Client: The target is a bacterial transcriptional coactivator p15 (PC4) C-terminal domain-containing protein.

Target sequence: MAESQEFKPLAMVGTLSTSDTSELRFYVDEYRGYPYASIRTFVSRENYSGPTKAGITMNPEVLTKVIETLEQLPPEPQASEDQELARIPRKTGLELVVRITLYRDSTGVDMREWVDDGTYKGWSKRGVRIPYGDLKKSLEYLAEMLALLREKSKSARAGTAPQAKPAASPEKKPRGRKASGEAPSEKAG

Starting minibinder: MLTDDEWDFVAEEIEKQVREYAEKNGKSEEEFYSELYINLMYFYAALEIGDPEMQKIARELLKQR

Structure prediction before any mutation:
């Protein structure tokens, strides 16, 4: 059969199953020469396997703060109620919030965008929740992601200074992951 | 900055456009889903990083709903 396109980031670091049909993917990728790290929910169904908007994307500074926050947690959950651990500024009106959450006897770490942009104030669906039992493994993935992200960021600055940030094209990129700094789109309207 | 509902609308428009392209060009169902996957990953990355060009494209699509 024809080979299908698959998710091919710069580095696929690891996964955690969250249900029969979903998993968290920890990866480093690149968008137009800007390396980034993400944790994202992917679904696997009979007729679709792919990304969802439920995820977070981090630069080295944000990822460092996430790691520092999570490293302070004990190996076994101790919280008896939801607990905010950190608020990490993104840009005006956007913070990444790290919390312990309790849900149906399950303790987890929630990392989710909080929006306060003058017209909306509240939680975003853009976020992920890691079961507390997977915290140690997640920290291993995050540390590997940070090392890779720093290496890719250093190479990007040294080898190819970003020229013009706005990509040349307003269309979607066809397979832009391989051609950093390009804004290709082959979608025809 | 797009709201969650606005993200959903744009993602749906992307699916429509990829489907139309696939039908026009005789793509298999598997090829359609592979292209949709690639386009959604690109869209999510662009908006999360804050690419102003992608934000402008998304805003134009939203004005058409």
């Amino acid at each position: 059969m024809a080979e299908s396109q698959e998710f091919k980031p710069l580095a696929m670091v690891g996964t955690l199953s969250t249900s029969d049909t979903s998993e968290l993917r920890f990866y480093v990728d690149e968008y137009r020469g800007y390396p980034y790290a993400s944790i994202r929910t992917f679904v696997s169904r009979e007729n679709y396997s792919g990304p969802t908007k439920a995820g977070i994307t981090m630069n080295p500074e944000v990822l460092t703060k996430v790691i520092e926050t999570l490293e302070q947690l004990p190996p076994e959950p101790q919280a008896s109620e939801d607990q905010e651990l950190a608020r990490i500024p993104r840009k005006t009106g956007l913070e990444l919030v790290v919390r312990i959450t309790l849900y149906r006897d399950s303790t987890g770490v929630d990392m989710r965008e909080w929006v306060d942009d003058g017209t909306y104030k509240g939680w975003s669906k853009r976020g992920v929740r890691i079961p507390y039992g997977d915290l140690k493994k997640s920290l291993e993935y995050l540390a590997e992601m940070l090392a890779l992200l720093r290496e890719k960021s250093k190479s990007a600055r040294a080898g190819t200074a970003p020229q013009a940030k706005p990509a040349a094209s307003p269309e979607k990129k066809p397979r832009g992951r391989k051609a950093s700094g390009e804004a290709p789109s082959e979608k025809a309207g | 900055m797009l709201t969650d509902d606005e993200w959903d609308f744009v993602a749906e428009e992307i699916e429509k456009q990829v489907r139309e392209y696939a039908e026009k060009n005789g793509k298999s169902e598997e090829e359609f889903y592979s292209e949709l996957y690639i386009n959604l990953m690109y869209f999510y990355a662009a908006l999360e990083i804050g690419d102003p060009e992608m934000q402008k494209i998304a805003r134009e699509l939203l004005k058409q709903r």

Consultant: All structures and binding effects here are computed predictions, not laboratory measurements.

Client: Binder E48, on helix 2, forms a salt bridge with target R40 and a hydrogen bond with T57. Is predicted binding lower or higher after E48L?

Consultant: Much lower, and no reliable binding mode emerges. Leucine can make neither polar interaction, which probably explains the loss.

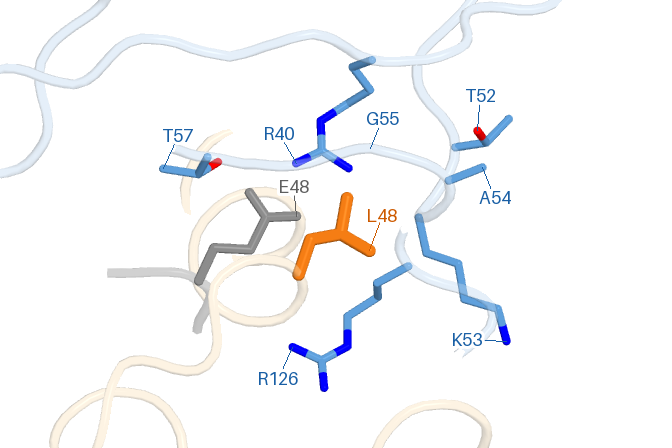
E48L is overlaid on the parent's pose near target R40 and T57, with the old side chain gray, the new one orange and target residues blue. The close-ups each come from a single predicted structure, whose polar contacts are dashed; some don't hold up in repeat predictions, and the text doesn't count them.

Client: Binder E30 has no steady contact, while Y44 rests against target P51, T52 and K53. Which direction does predicted affinity move with E30Q/Y44R?

Consultant: Sharply downward, leaving the binder's placement uncertain. Replacing an aromatic ring with a positive charge near target K53 looks unfavorable, though the two changes aren't separated.

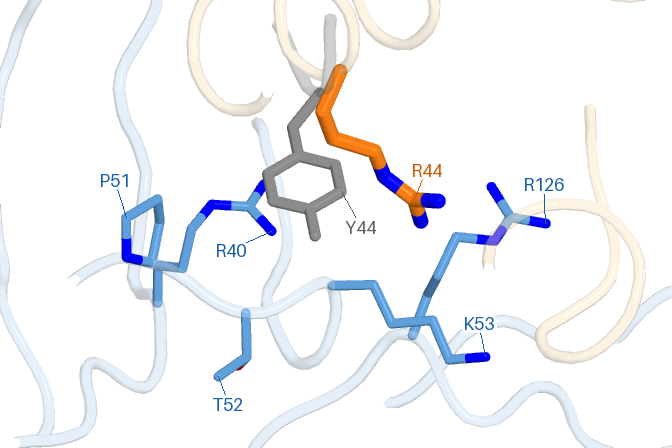
Y44R is overlaid on the parent's pose beside target P51, T52 and K53.

Client: Binder W7 lies against target K53 and R126, and binder I49 against target Y31 and Y36. How does W7Q/I49Y stack up against the parent sequence?

Consultant: Far behind on predicted binding, with no convincing complex. Glutamine may provide too little surface, tyrosine too much bulk, or both.

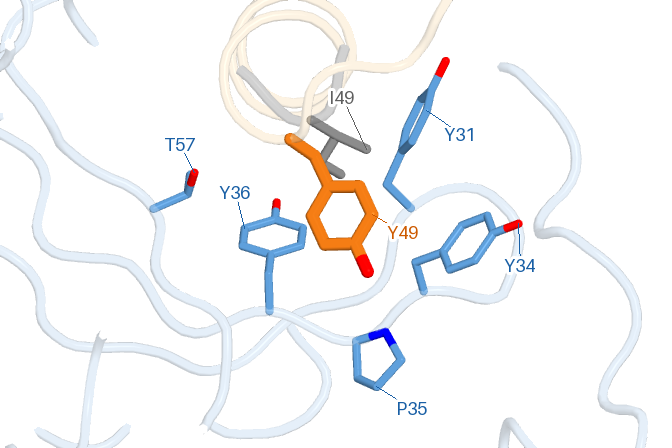
I49Y is shown with target Y31 and Y36.

Client: Binder Y37 contacts target F7, F42 and S49 through P51, whereas binder E30 lacks a steady partner. What's the binding outcome of E30D/Y37I?

Consultant: A large predicted reduction, without a dependable pose. Isoleucine branches near the backbone and may fit this patch poorly, but E30D could contribute.

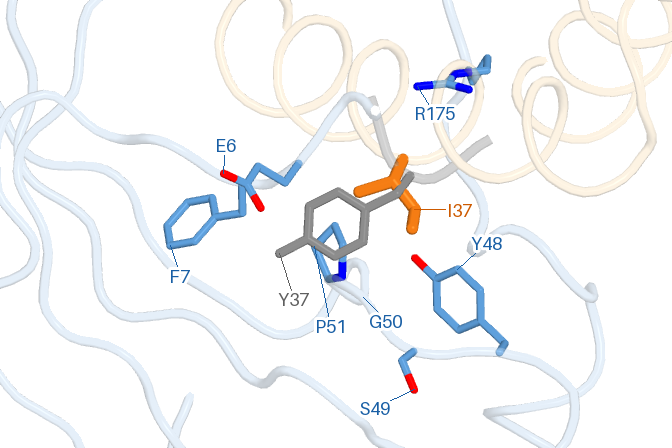
Y37I is shown near target F7, S49, G50 and P51.

Client: Binder Q55, on helix 3, only grazes target K91. Does Q55E make this a better binder?

Consultant: Yes, it is predicted to, so this mutant becomes the parent sequence. E55 still just grazes K91, while the pose shifts and binder M1 loses contact with target D117. Attraction to the lysine may help, but the contacts don't explain the gain.

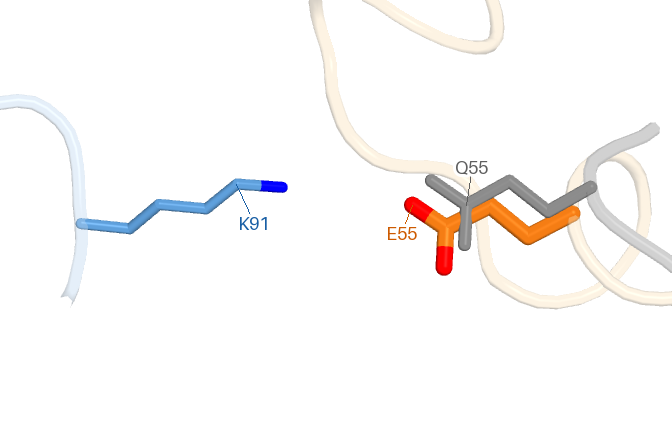
Q55E is shown beside target K91.

Client: On helix 1, binder D4 hydrogen-bonds to target S124 and the K125 backbone, and binder D8 pairs with target K53. Does D4L/D8E represent an improvement?

Consultant: No, a severe predicted regression, with no trustworthy placement. Leucine's side chain cannot hydrogen-bond, and the longer glutamate may misalign the salt bridge. Either could matter.

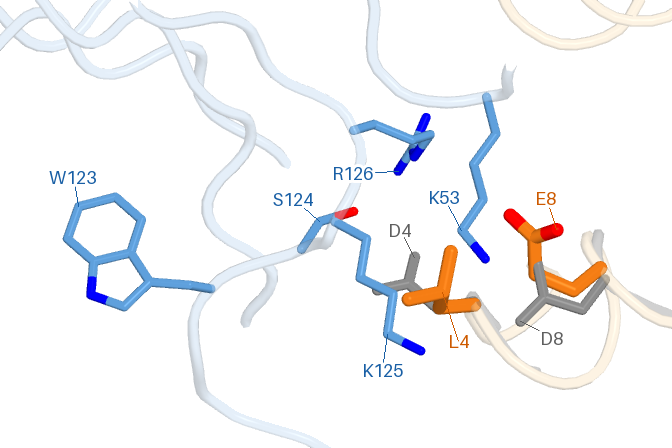
D4L/D8E is overlaid on the parent's pose near target K53, S124 and K125.

Client: Binder D8 has that salt bridge, and I38 brushes target R175. Is predicted binding lower or higher after D8N/I38V?

Consultant: Lower. In a shifted pose, N8 hydrogen-bonds to target K53 and V38 has no steady contact. Giving up the charge pair is a plausible cause, though not an isolated one.

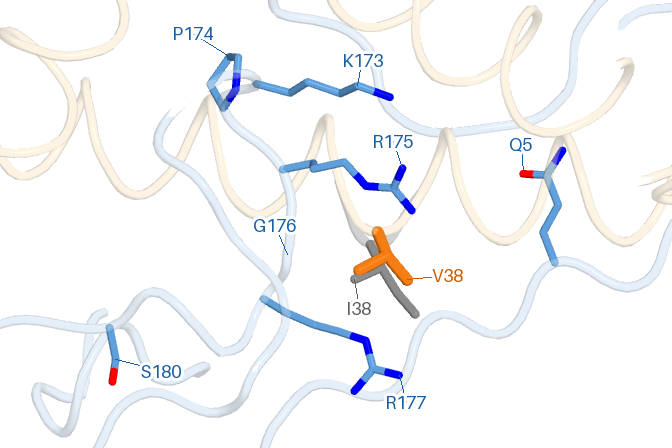
I38V is shown near target Q5 and R175.

Client: Binder E48 holds target R40 and T57, while binder L61 has no consistent contact. Which direction does predicted affinity move with E48M/L61D?

Consultant: Steeply downward, and the complex is uncertain. Methionine, like leucine, lacks the carboxylate that R40 appears to need. Aspartate might also destabilize helix 3.

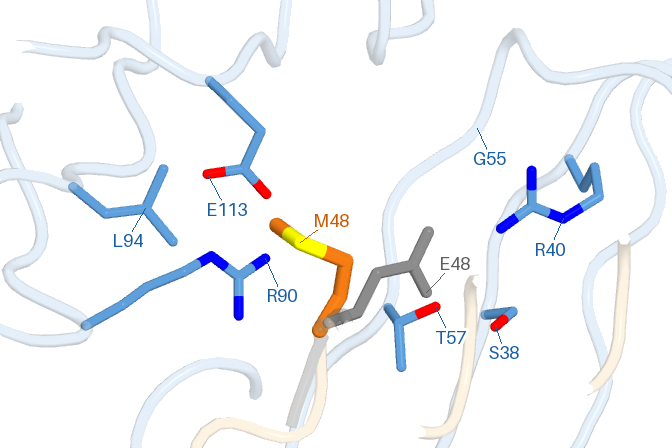
E48M is shown with target R40 and T57.

Client: Binder Q17 skims target P170, and binder Y37 covers the patch around target F7, F42 and P51. How does Q17R/Y37M stack up against the parent sequence?

Consultant: Ahead on predicted binding, and both changes carry forward. The pose moves, with M37 against target P51 and R17 lacking a steady partner. Flexible methionine may suit this patch better than isoleucine, but the contacts don't reveal which change helps.

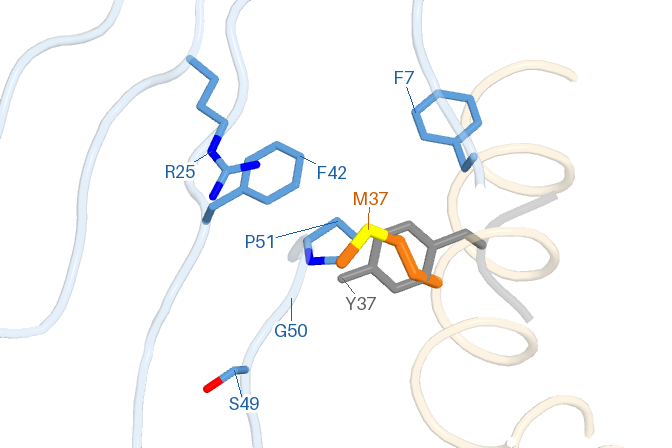
Y37M is shown with target F7, F42 and P51.

Client: Binder D8 pairs with target K53. Binder D51, in a loop, hydrogen-bonds to target Y31 and pairs with R32. What's the binding outcome of D8F/D51G?

Consultant: A major predicted reduction, with no credible arrangement. Each change removes an acid facing a basic target residue, so lost salt bridges are the likely reason.

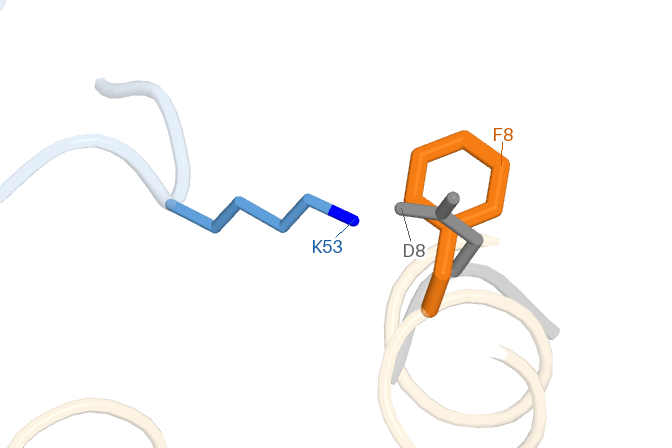
D8F is overlaid on the parent's pose beside target K53.

Client: Binder E31 lightly touches target S4, and binder Y44 sits against target R40 and P51 through K53. Does E31S/Y44T make this a better binder?

Consultant: No, a far worse one by prediction, and it cannot be placed reliably. Threonine probably cannot fill the ring's space. Both mutants replacing Y44 fare badly, although each carries another change.

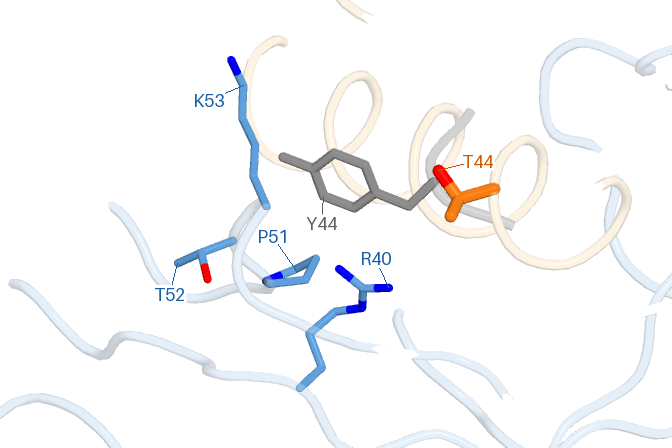
Y44T is shown with target R40, P51, T52 and K53.

Client: Binder M1 contacts target L94 and D117, and binder P52 just reaches target P166. Does M1W/P52V represent an improvement?

Consultant: No, a predicted regression. W1 lies against target K91, and V52 grazes target K187. As the pose shifts, target R32 gains contact with binder Y42 but loses its salt bridge to binder E53, which may account for the decline.

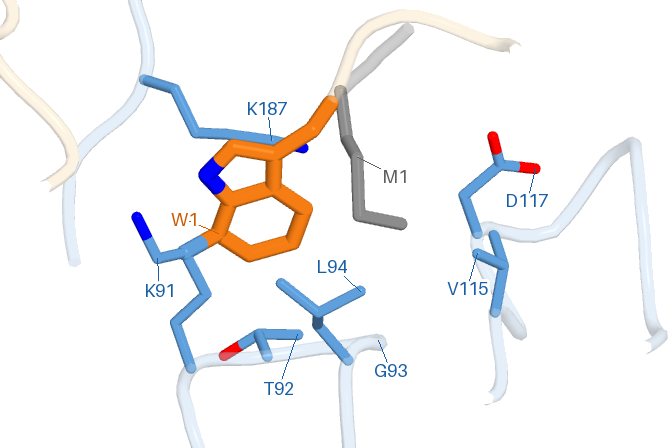
M1W is shown near target K91, L94 and D117.

Client: Binder D4 hydrogen-bonds to target K53, S124 and K125, and binder A45 nestles against target Y31 and Y36. Is predicted binding lower or higher after D4E/A45G?

Consultant: Lower. E4 keeps the S124 and K125 bonds and reaches target D117, Y120 and R126, the last through a salt bridge. G45 only skims target Y31, R40 and T57, and the shifted binder loses its E53 bridge to target R32. Lost packing and glycine's helix-loosening tendency may outweigh the new contacts.

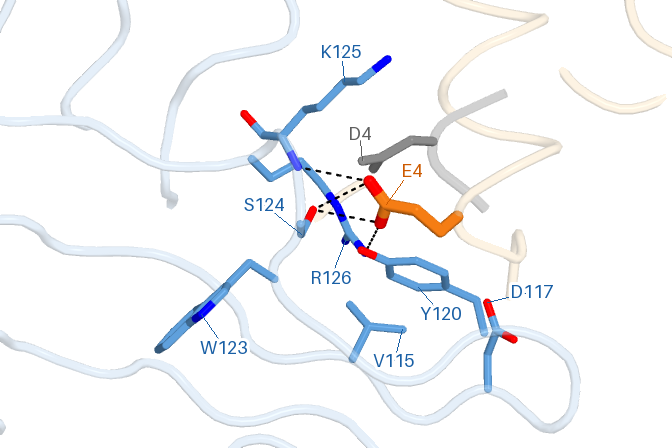
D4E is shown with target D117, S124, K125 and R126.

Client: Binder K27, in a loop, has no steady contact, and Y33 brushes target N47. Which direction does predicted affinity move with K27L/Y33K?

Consultant: Upward, making this mutant the parent sequence. Neither new residue steadily touches the target, but the pose adjusts: binder V18 meets target A168, and binder Y21 meets target A167 and A168. The benefit may therefore be indirect.

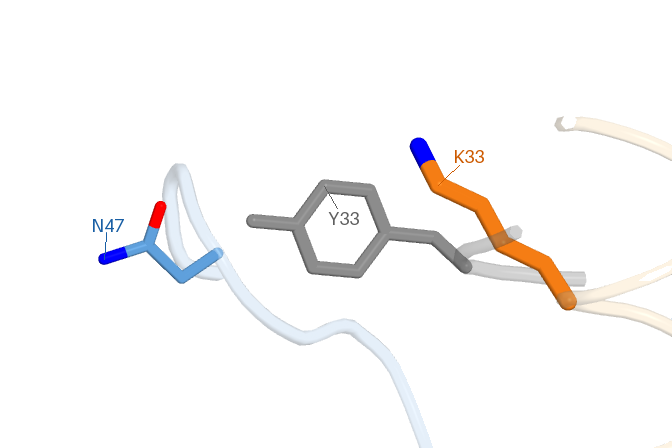
Y33K is shown near target N47.

Client: Binder R17 now rests on target P170, and binder E48 still holds target R40 and T57. How does R17K/E48F stack up against the parent sequence?

Consultant: Far behind on predicted binding. K17 loses steady contact, while F48 lies against target R40, G55 through T57 and R126, with a backbone hydrogen bond to R90. Binder D4 gains a bridge to target R126, and binder Y44 leaves target R40. As with leucine and methionine, a nonpolar side chain seems unable to replace the glutamate.

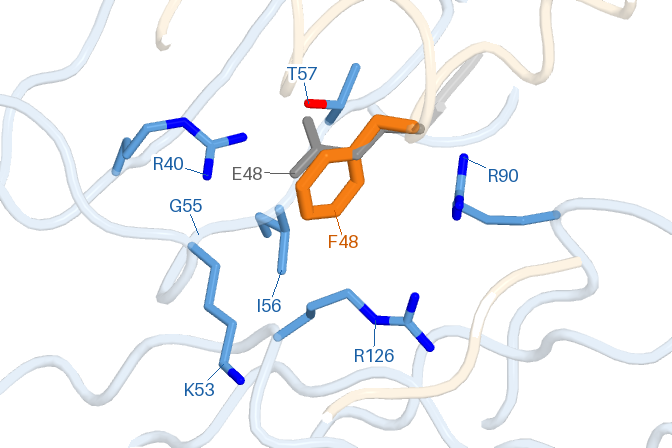
E48F is shown with target R40, T57, R90 and R126.

Client: Which design is best overall?

Consultant: The one carrying Q17R/K27L/Y33K/Y37M/Q55E. Its predicted binding is far better than the start's, and its interface is modelled with confidence.

Final sequence: MLTDDEWDFVAEEIEKRVREYAEKNGLSEEEFKSELMINLMYFYAALEIGDPEMEKIARELLKQR

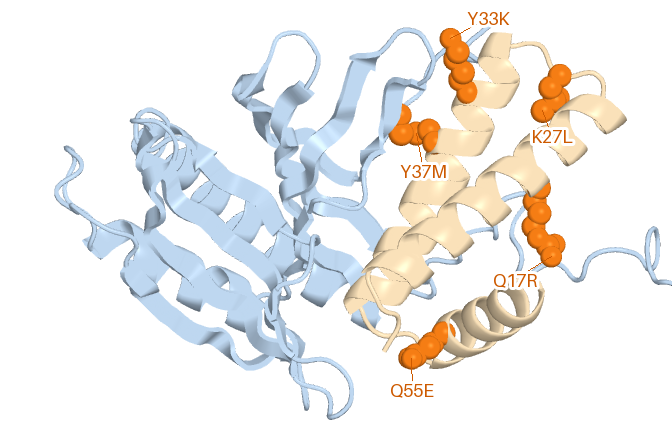
The final complex shows the target in pale blue and the binder in pale orange, with side chains that differ from the start as orange spheres.

Client: What does this target want from a binder?

Consultant: The predictions favor acids at its basic and polar sites. The clearest case is binder E48 against target R40 and T57. Paired changes also support binder D8 at target K53, binder D51 at target Y31 and R32, and binder D4 at target S124 and K125.

They also favor packing along helix 2: an aromatic ring at binder 44, methionine or tyrosine rather than isoleucine at 37, and alanine at 45 and isoleucine at 49 against target Y31 and Y36. On helix 1, W7 supplies a broad surface. These preferences are inferred from double mutants. Binder M41 and Y42 also pack extensively, though neither is varied.

Above all, the predictions argue against nonpolar residues at 48, and more tentatively against neutralizing the other interface acids or shrinking W7, Y44 or A45.